# Side-chain replacements in a minibinder against molybdenum cofactor guanylyltransferase

The target was molybdenum cofactor guanylyltransferase from Kordiimonas sp., possibly a single domain of it.

Target sequence: MLSSLPHSGCLGVILAGGASRRMGHDKATLPWGNSTLLDHMRALLFKAGVDRVVILGKPDVEDGVADETPFSGPVPALLSYLRAAGAGQRHVVVPIDMPYLSPALLAPLASVTHWTRYDGYVFPFTAIGGEIVSGSGPRLRDLLSANKATLLTVPAFADRAFRNLNHLGDLPYSHPAHANERCCQ

Starting binder sequence: MSKLEKLVKKLLKSDDDEAAKELLKFLQKHGFFKKQSKDEDFQIDILKEAKEEAKEVGSSEQQIKEFLILIENLAANKSKEKFEKILKE

Modelled complex:
């Protein structure tokens, strides 16, 4: 498997499986500028210092990996992947639908060696492969808490970066109605 | 004002890459960024992008404060006490 060998750097993981429910099937192929949303998300991770990007839940693309538990949500898919990864392998995990993230927000997550997230947000986060403590509940927040994710502070200038695409409905435009919203929509 | 704060202020006023390179060199000297040729290009770009974002907030003093939060996040792996000492210099 692509992630079963030890890797000294940091991997990126884009969760592409469950995000299609609100916008039809495949957010990955939505236009974003002169490319696709998927390619945009890859570029963000590479600019943050990630060495390779795995696309979880979309086996038909470059570095795509099948979701062993389709439609079961992001936690089972991620756990299966991380447990198969080399022990200690660092991953920056993002959903396909957070295109407003910046390399400046992702770079700290690519540099840590322990589970880490931003205070107030589930995504993006750093996960460590190998032995994973299951959460007390079904949510990613439960998984992050069980694995003792530390918290980073969001700079005030970055308050809009954590927006999901699901509430805007369209790409690739800036819609004024959501320009002032906080990212916890 | 500490050396780090002066470098951040210089970056926020800068129109070229030299201030970002100077700040990066300082950060690398104190162990906050690894020195590798591949990573240095991305690290410069990270600092420059954050500069442009930080210039969109408040006063010059607030801009420095918010940029320092980013730098502290970059040091989260190991060097919280070291980062705090640098801020006191």
């Amino acid at each position: 498997m692509l992630s079963s060998l030890p890797h000294s750097g940091c991997l990126g993981v884009i969760l592409a499986g469950g995000a299609s429910r609100r916008m039809g099937h495949d957010k990955a192929t939505l236009p974003w500028g002169n490319s696709t949303l998927l390619d945009h998300m890859r570029a963000l991770l590479f600019k943050a210092g990630v060495d390779r990007v795995v696309i979880l839940g979309k086996p038909d693309v470059e570095d795509g990996v099948a979701d062993e538990t389709p439609f079961s949500g992001p936690v089972p898919a991620l756990l299966s992947y991380l447990r198969a990864a080399g022990a200690g392998q660092r991953h920056v995990v993002v959903p396909i639908d957070m295109p407003y993230l910046s390399p400046a927000l992702l770079a700290p997550l690519a540099s840590v060696t322990h589970w880490t997230r931003y205070d107030g947000y589930v995504f993006p986060f750093t996960a460590i492969g190998g032995e994973i403590v299951s959460g007390s509940g079904p949510r990613l927040r439960d998984l992050l808490s069980a694995n003792k994710a530390t918290l980073l502070t969001v700079p005030a200038f970055a308050d809009r970066a954590f927006r999901n695409l699901n509430h805007l409905g369209d790409l690739p435009y800036s819609h004024p109605a959501h320009a002032n919203e906080r990212c916890c929509q | 004002m500490s050396k780090l704060e002066k470098l951040v202020k210089k970056l926020l006023k800068s129109d070229d890459d030299e201030a970002a390179k100077e700040l990066l060199k300082f950060l690398q000297k104190h162990g906050f960024f690894k020195k590798q040729s591949k990573d240095e290009d991305f690290q410069i770009d990270i600092l420059k992008e954050a500069k442009e974002e930080a210039k969109e907030v408040g006063s010059s003093e607030q801009q420095i404060k918010e940029f320092l939060i980013l730098i502290e996040n970059l040091a989260a792996n190991k060097s919280k006490e070291k980062f705090e000492k640098i801020l006191k210099e």

Every structure and every judgement of binding here comes from computation, and none from measurement.

Design 1. F42L made the modelled interface deteriorate sharply relative to the starting binder, which served as the first working design. Phe42, in the binder's third helix, had packed against target Lys47, whereas the leucine variant could not be placed reliably on the target. A lysine's long hydrocarbon stem can support an aromatic ring, and the smaller leucine may have covered it too poorly. Phe42 was kept.

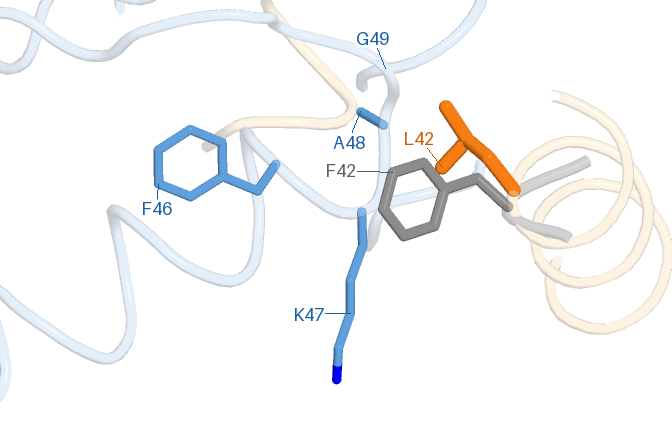
F42L laid onto the earlier pose near target Lys47, Ala48 and Gly49, with the old side chain gray, the new one orange and target residues blue. Only one of the repeated predictions is pictured each time, with dashes for its possible hydrogen bonds; the text follows the consensus of the predictions, so the two can differ.

Design 2. With K38L and N77D together, the modelled interface deteriorated greatly. Both positions lay in binder loops: Lys38 had formed a salt bridge with target Asp51, while Asn77 had rested on target Val112 and hydrogen-bonded to the backbone and side chain of Thr113. No dependable pose emerged for the variant. Leucine cannot form a salt bridge, and aspartate lacks the amide hydrogens that asparagine donates, but their separate effects were unresolved. Neither was adopted.

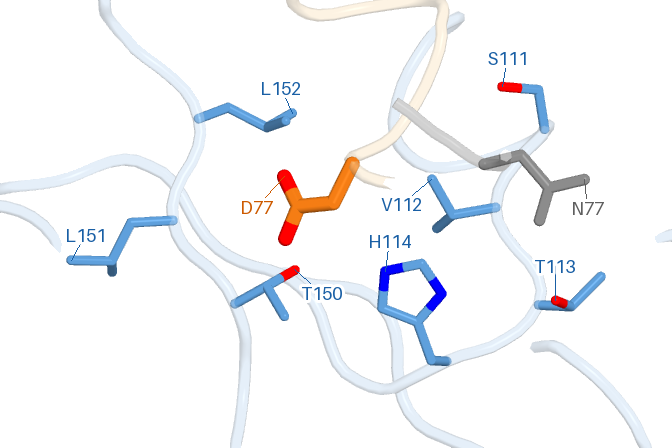
N77D superimposed on the earlier pose beside target Val112, Thr113 and His114.

Design 3. L74H brought a large deterioration of the modelled interface. Leu74, in the binder's fourth helix, had lain against Ala107 and Pro108 on a target helix, and with histidine the binding position became uncertain. These small nonpolar side chains offer no hydrogen-bonding partner to an imidazole ring, so leucine probably suited them better in both shape and polarity. It stayed in the working design.

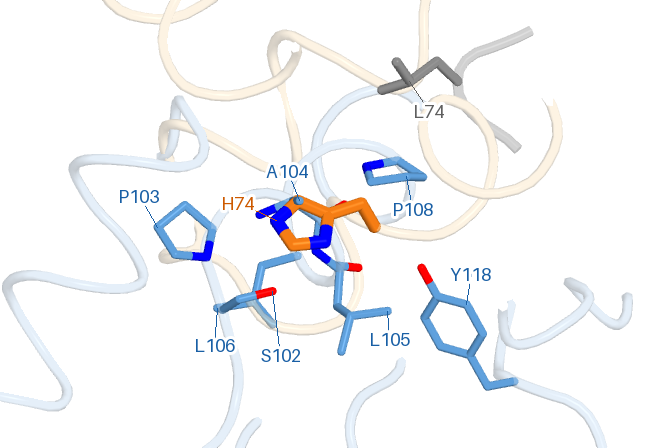
L74H overlaid on the earlier pose near target Ala104, Leu105 and Pro108.

Design 4. The modelled interface deteriorated severely with E49Y. Glu49, in the binder's third helix, had only grazed target Ser102 and Pro103, so lost contacts hardly explained why the variant had no trustworthy pose. Possibly the tyrosine ring was too bulky for the space, or an acidic group was useful near the start of this target helix. The replacement was dropped.

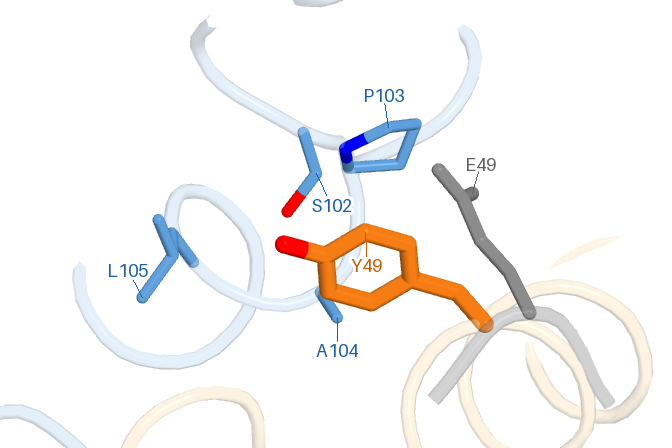
E49Y placed on the earlier pose next to target Ser102, Pro103 and Ala104.

Design 5. Pairing E49K with A76Y also caused a steep deterioration of the modelled interface. Binder Glu49 had been at the edge of target Ser102 and Pro103, and binder Ala76, in a loop, had just brushed target Val112, His114 and Leu152. The variant's placement was unreliable. Charge reversal at 49 or crowding at 76 could have been responsible, and the pair was discarded.

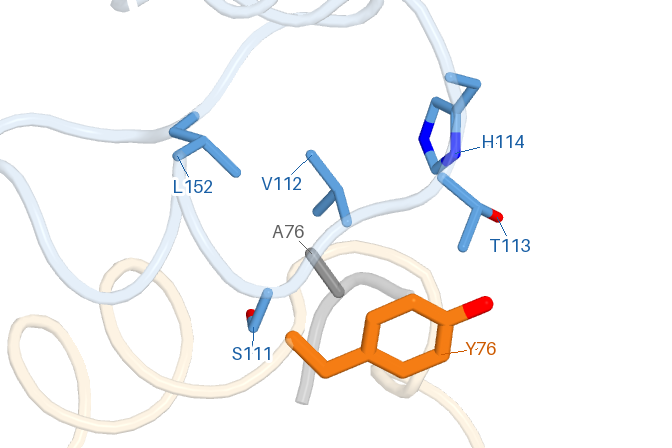
A76Y laid onto the earlier pose by target Val112, His114 and Leu152.

Design 6. After I69M, the modelled interface deteriorated substantially. Ile69, in the binder's fourth helix, had packed against Thr153 and Pro155 in a target loop, but no convincing complex formed with methionine. Because both residues are nonpolar, the result suggested that shape mattered, with the compact, branched isoleucine fitting better than a long, flexible chain. Ile69 remained.

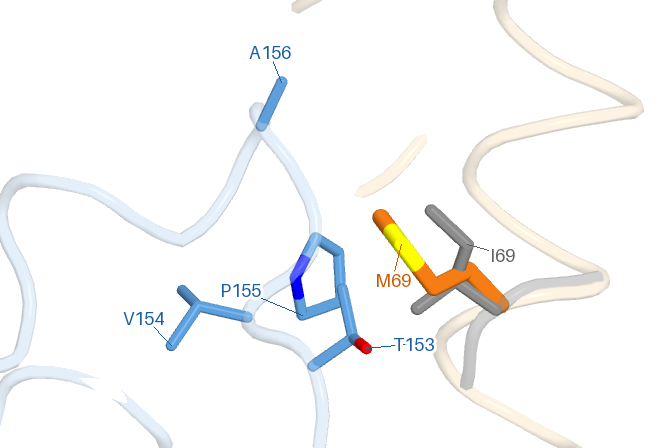
I69M superimposed on the earlier pose near target Thr153 and Pro155.

Design 7. E66W and L74F, both in the binder's fourth helix, left the modelled interface greatly deteriorated. Glu66 had hydrogen-bonded to the backbone of target Ala156 and packed on that residue and Phe157, while Leu74 had covered target Ala107 and Pro108. The variant's pose was too uncertain to assign contacts. Tryptophan removed a carboxylate that could accept a backbone hydrogen bond, and both replacements added bulk, so either might have spoiled the fit. Both were set aside.

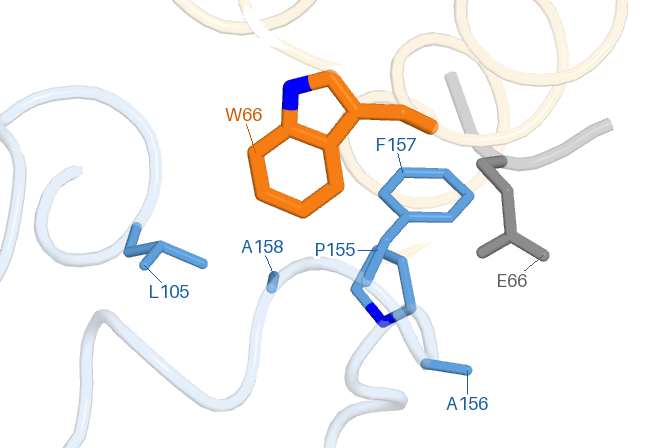
E66W beside target Pro155, Ala156 and Phe157.

Design 8. A large deterioration of the modelled interface followed I69H with A76M. Binder Ile69 had lain on target Thr153 and Pro155, and binder Ala76 had made only marginal contact around target Val112. Again no reliable pose was found. The result fitted a preference for isoleucine at 69 and for a small residue at 76, although it isolated neither. The working design was unchanged.

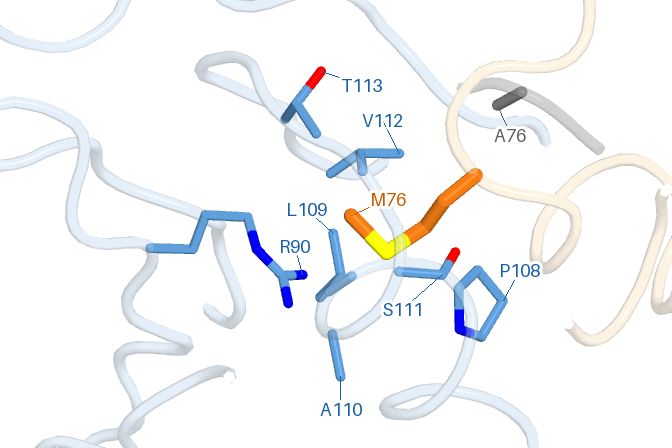
A76M overlaid on the earlier pose near target Ser111, Val112 and Thr113.

Design 9. L74K made the modelled interface deteriorate heavily. The packing of binder Leu74 against target Ala107 and Pro108 gave way to an ill-defined complex. Lysine would have brought a charge to a nonpolar patch, probably at a cost in lost hydration. Like histidine, it pointed to a need for a hydrophobic residue here, and leucine was retained.

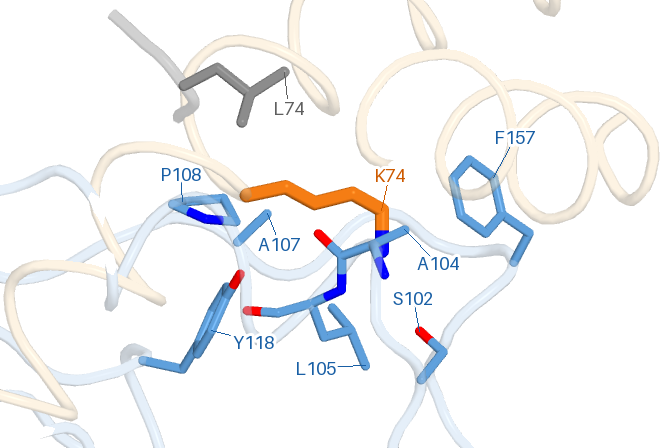
L74K placed on the earlier pose near target Ala104, Ala107 and Pro108.

Design 10. With K38E and E66D, the modelled interface was essentially unchanged in quality. Binder residue 38 lost its salt bridge to target Asp51 and made no lasting contact as glutamate. The shorter Asp66 kept the contacts of Glu66, adding packing on target Pro155 and a hydrogen bond to the Phe157 backbone. Binder Leu70 also reached Pro155 and Phe157, but binder Phe42, Ile46 and Asn77 lost their packing on target Lys47, Ala104 and Val112, respectively. Gains and losses may have cancelled, and the salt bridge appeared dispensable in this setting. The pair was not carried forward.

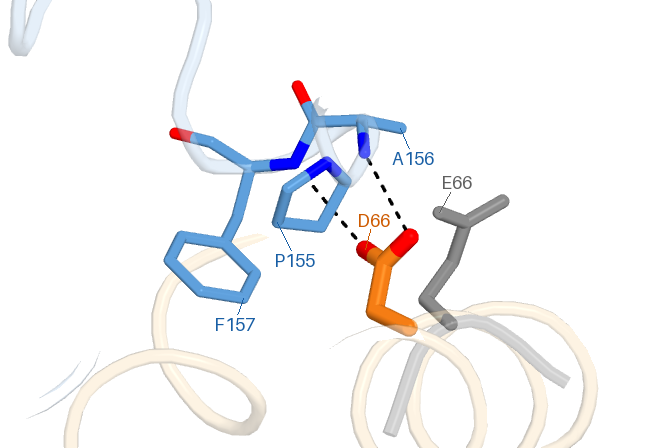
E66D with target Pro155, Ala156 and Phe157.

Design 11. The modelled interface deteriorated drastically when F42I was combined with L74I. Binder Phe42 had rested on target Lys47, and binder Leu74 on target Ala107 and Pro108; the variant had no credible pose. Isoleucine preserved hydrophobicity at both sites, but it branches close to the backbone, presents a different surface and is less favorable in helices than leucine. Since losing the ring at 42 had already been costly alone, L74I could not be judged separately. Neither was kept.

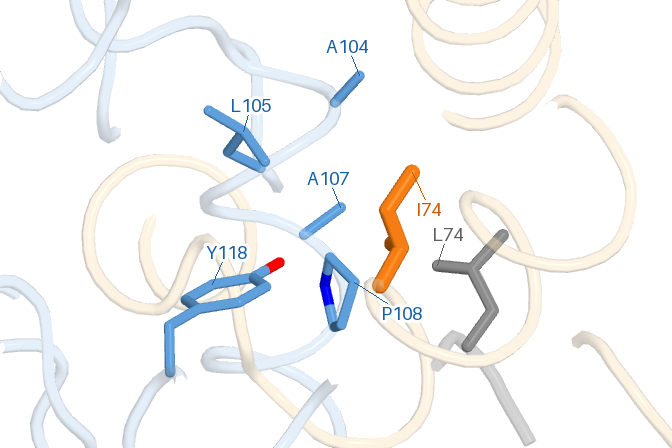
L74I laid onto the earlier pose by target Ala104, Ala107 and Pro108.

Design 12. F67R led to a major deterioration of the modelled interface. Phe67, in the binder's fourth helix, had made only glancing contact with target Phe157, which did little to explain the arginine variant's uncertain placement. The ring may instead have supported the binder's own helix packing, a role that a charged side chain would fill poorly. Phe67 stayed.

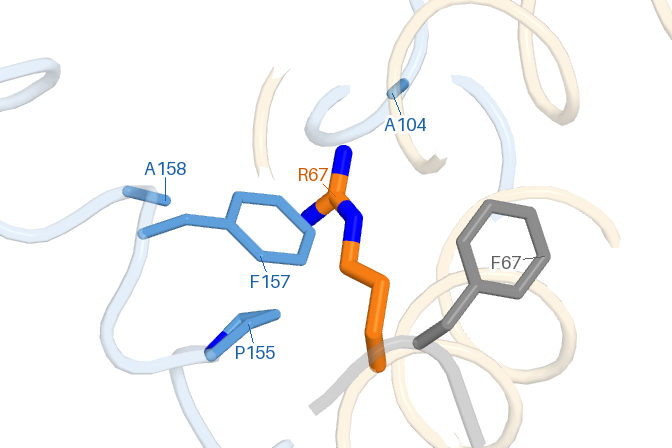
F67R superimposed on the earlier pose near target Pro155 and Phe157.

Design 13. With E66D and L70F, the modelled interface improved greatly. In the binder's fourth helix, Asp66 kept the hydrogen bond to the backbone of target Ala156 and extended its packing to Pro155. Leu70 had touched only target Ala104, whereas Phe70 spanned Ala104 and Pro108. Elsewhere, binder Glu53 gained a hydrogen bond to target Ser102, and binder Asn77 gained bonds to target His114 and the Ser111 backbone, although binder Ile46 left Ala104. The broader ring plausibly covered the nonpolar helix face more fully. E66D had given no net gain alongside K38E, which hinted at a role for Phe70, but neither replacement was tested alone. Both entered the working design.

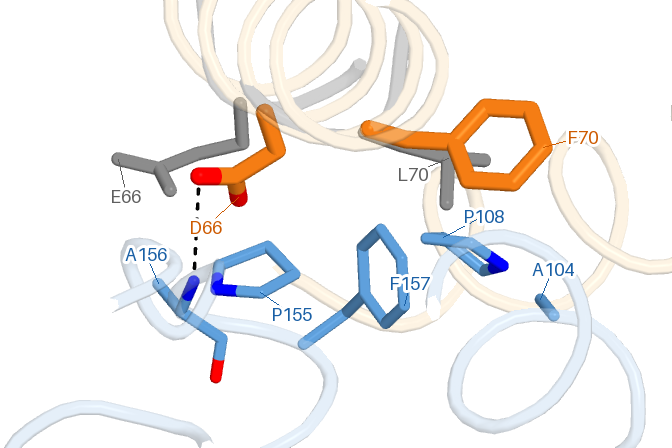
E66D and L70F with target Ala104, Pro108, Pro155, Ala156 and Phe157.

Design 14. K35N together with E49D improved the modelled interface. Lys35, in a binder loop, had no persistent target contact, and Asn35 only skimmed target Ser8 and Arg90. Binder Glu49 by now packed on target Pro103; Asp49 did the same and also hydrogen-bonded to the Ala104 backbone. A short carboxylate suits the exposed backbone NH groups at the start of a helix, which could explain why aspartate was accommodated where tyrosine and lysine had appeared in poorer designs. Binder Lys38 made contact with target Gly49 and Asp51, binder Glu53 exchanged its hydrogen bond to target Ser102 for packing, and binder Asn77 lost its bond to the side chain of target Thr113. The gain could not be divided between the replacements, and both were carried forward.

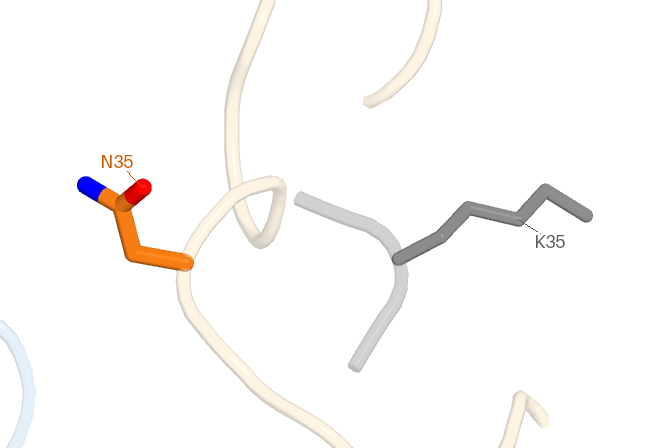
K35N with the old binder laid onto the new pose, where no target residue is near enough to be drawn.

Design 15. F70D caused the modelled interface to deteriorate sharply from the new working design. Binder Phe70 had covered target Ala104 and Pro108, and the aspartate variant could not be positioned with any certainty. Leucine and phenylalanine had both supported a complex, so the likely problem was a small, charged group facing a nonpolar surface. Phe70 was kept.

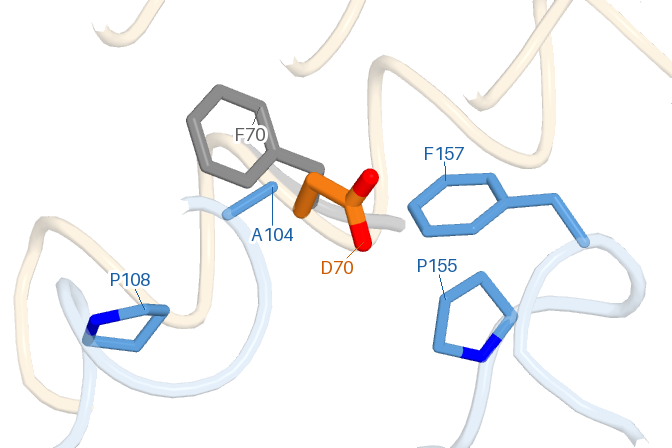
F70D overlaid on the earlier pose among target Ala104, Pro108, Pro155 and Phe157.

Design 16. The modelled interface improved with E53M. Met53, in the binder's third helix, packed on target Ser102 and Phe157, just as Glu53 had. An uncharged, sulfur-containing chain probably made a better neighbor for the aromatic ring than a carboxylate did. Binder Gln36 gained packing on target Ser111 and a hydrogen bond to the Ala107 backbone, and binder Asp49 settled against target Ala104. Binder Lys38 lost its contacts with target Gly49 and Asp51, and binder Asp66 lost a hydrogen bond to the backbone of target Phe157. Met53 joined the working design.

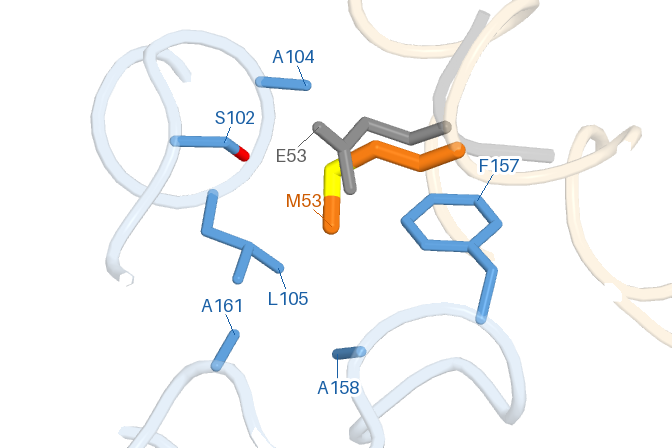
E53M near target Ser102, Ala104 and Phe157.

Design 16 was the best overall. It carried K35N, E49D, E53M, E66D and L70F, and its confidently modelled interface was greatly improved over that of the starting binder.

Final binder sequence: MSKLEKLVKKLLKSDDDEAAKELLKFLQKHGFFKNQSKDEDFQIDILKDAKEMAKEVGSSEQQIKDFLIFIENLAANKSKEKFEKILKE

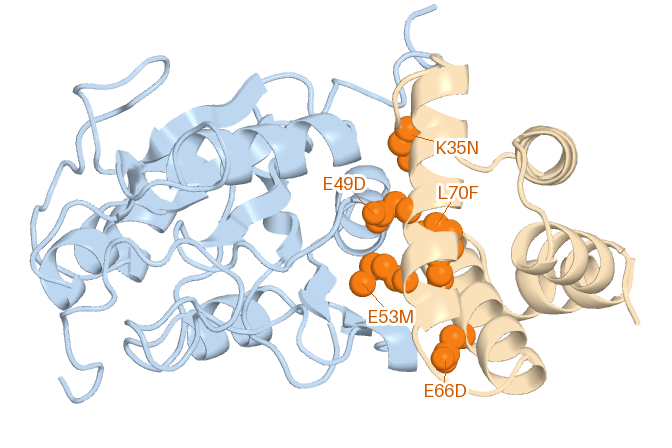
The whole final complex, with the target pale blue, the binder pale orange and the side chains that differ from the start as orange spheres.

For this target, the predictions favored nonpolar coverage of the helix running from Pro103 to Pro108 and of nearby Phe157. In the final complex, binder Ile46, Phe70 and Leu74 covered that helix, while binder Met53, Ala54, Val57 and Phe70 surrounded Phe157. Binder Phe42 lay on target Lys47, Ala48 and Gly49, and binder Ile69 on target Thr153 and Pro155. Shape seemed to matter as well as hydrophobicity, with an aromatic ring preferred at 42 and a branched chain at 69.

Around this core, the predictions favored compact polar side chains able to reach the target's backbone. These were Asp49 at target Ala104, Asp66 at Ala156, Asn73 at Thr153, and Asn77 at Ser111 and Thr113, with binder Asn35 and Gln36 adding hydrogen bonds around target Ser111 and Ala107. The salt bridge from binder Lys38 was absent from the best design. The predictions disfavored charge at binder positions 67, 70 and 74, histidine at 74, tyrosine at 49, and even the mild-looking changes to leucine at 42 and methionine at 69. Bulky residues at 66 and 76 also looked unpromising, although they were only tried alongside other replacements.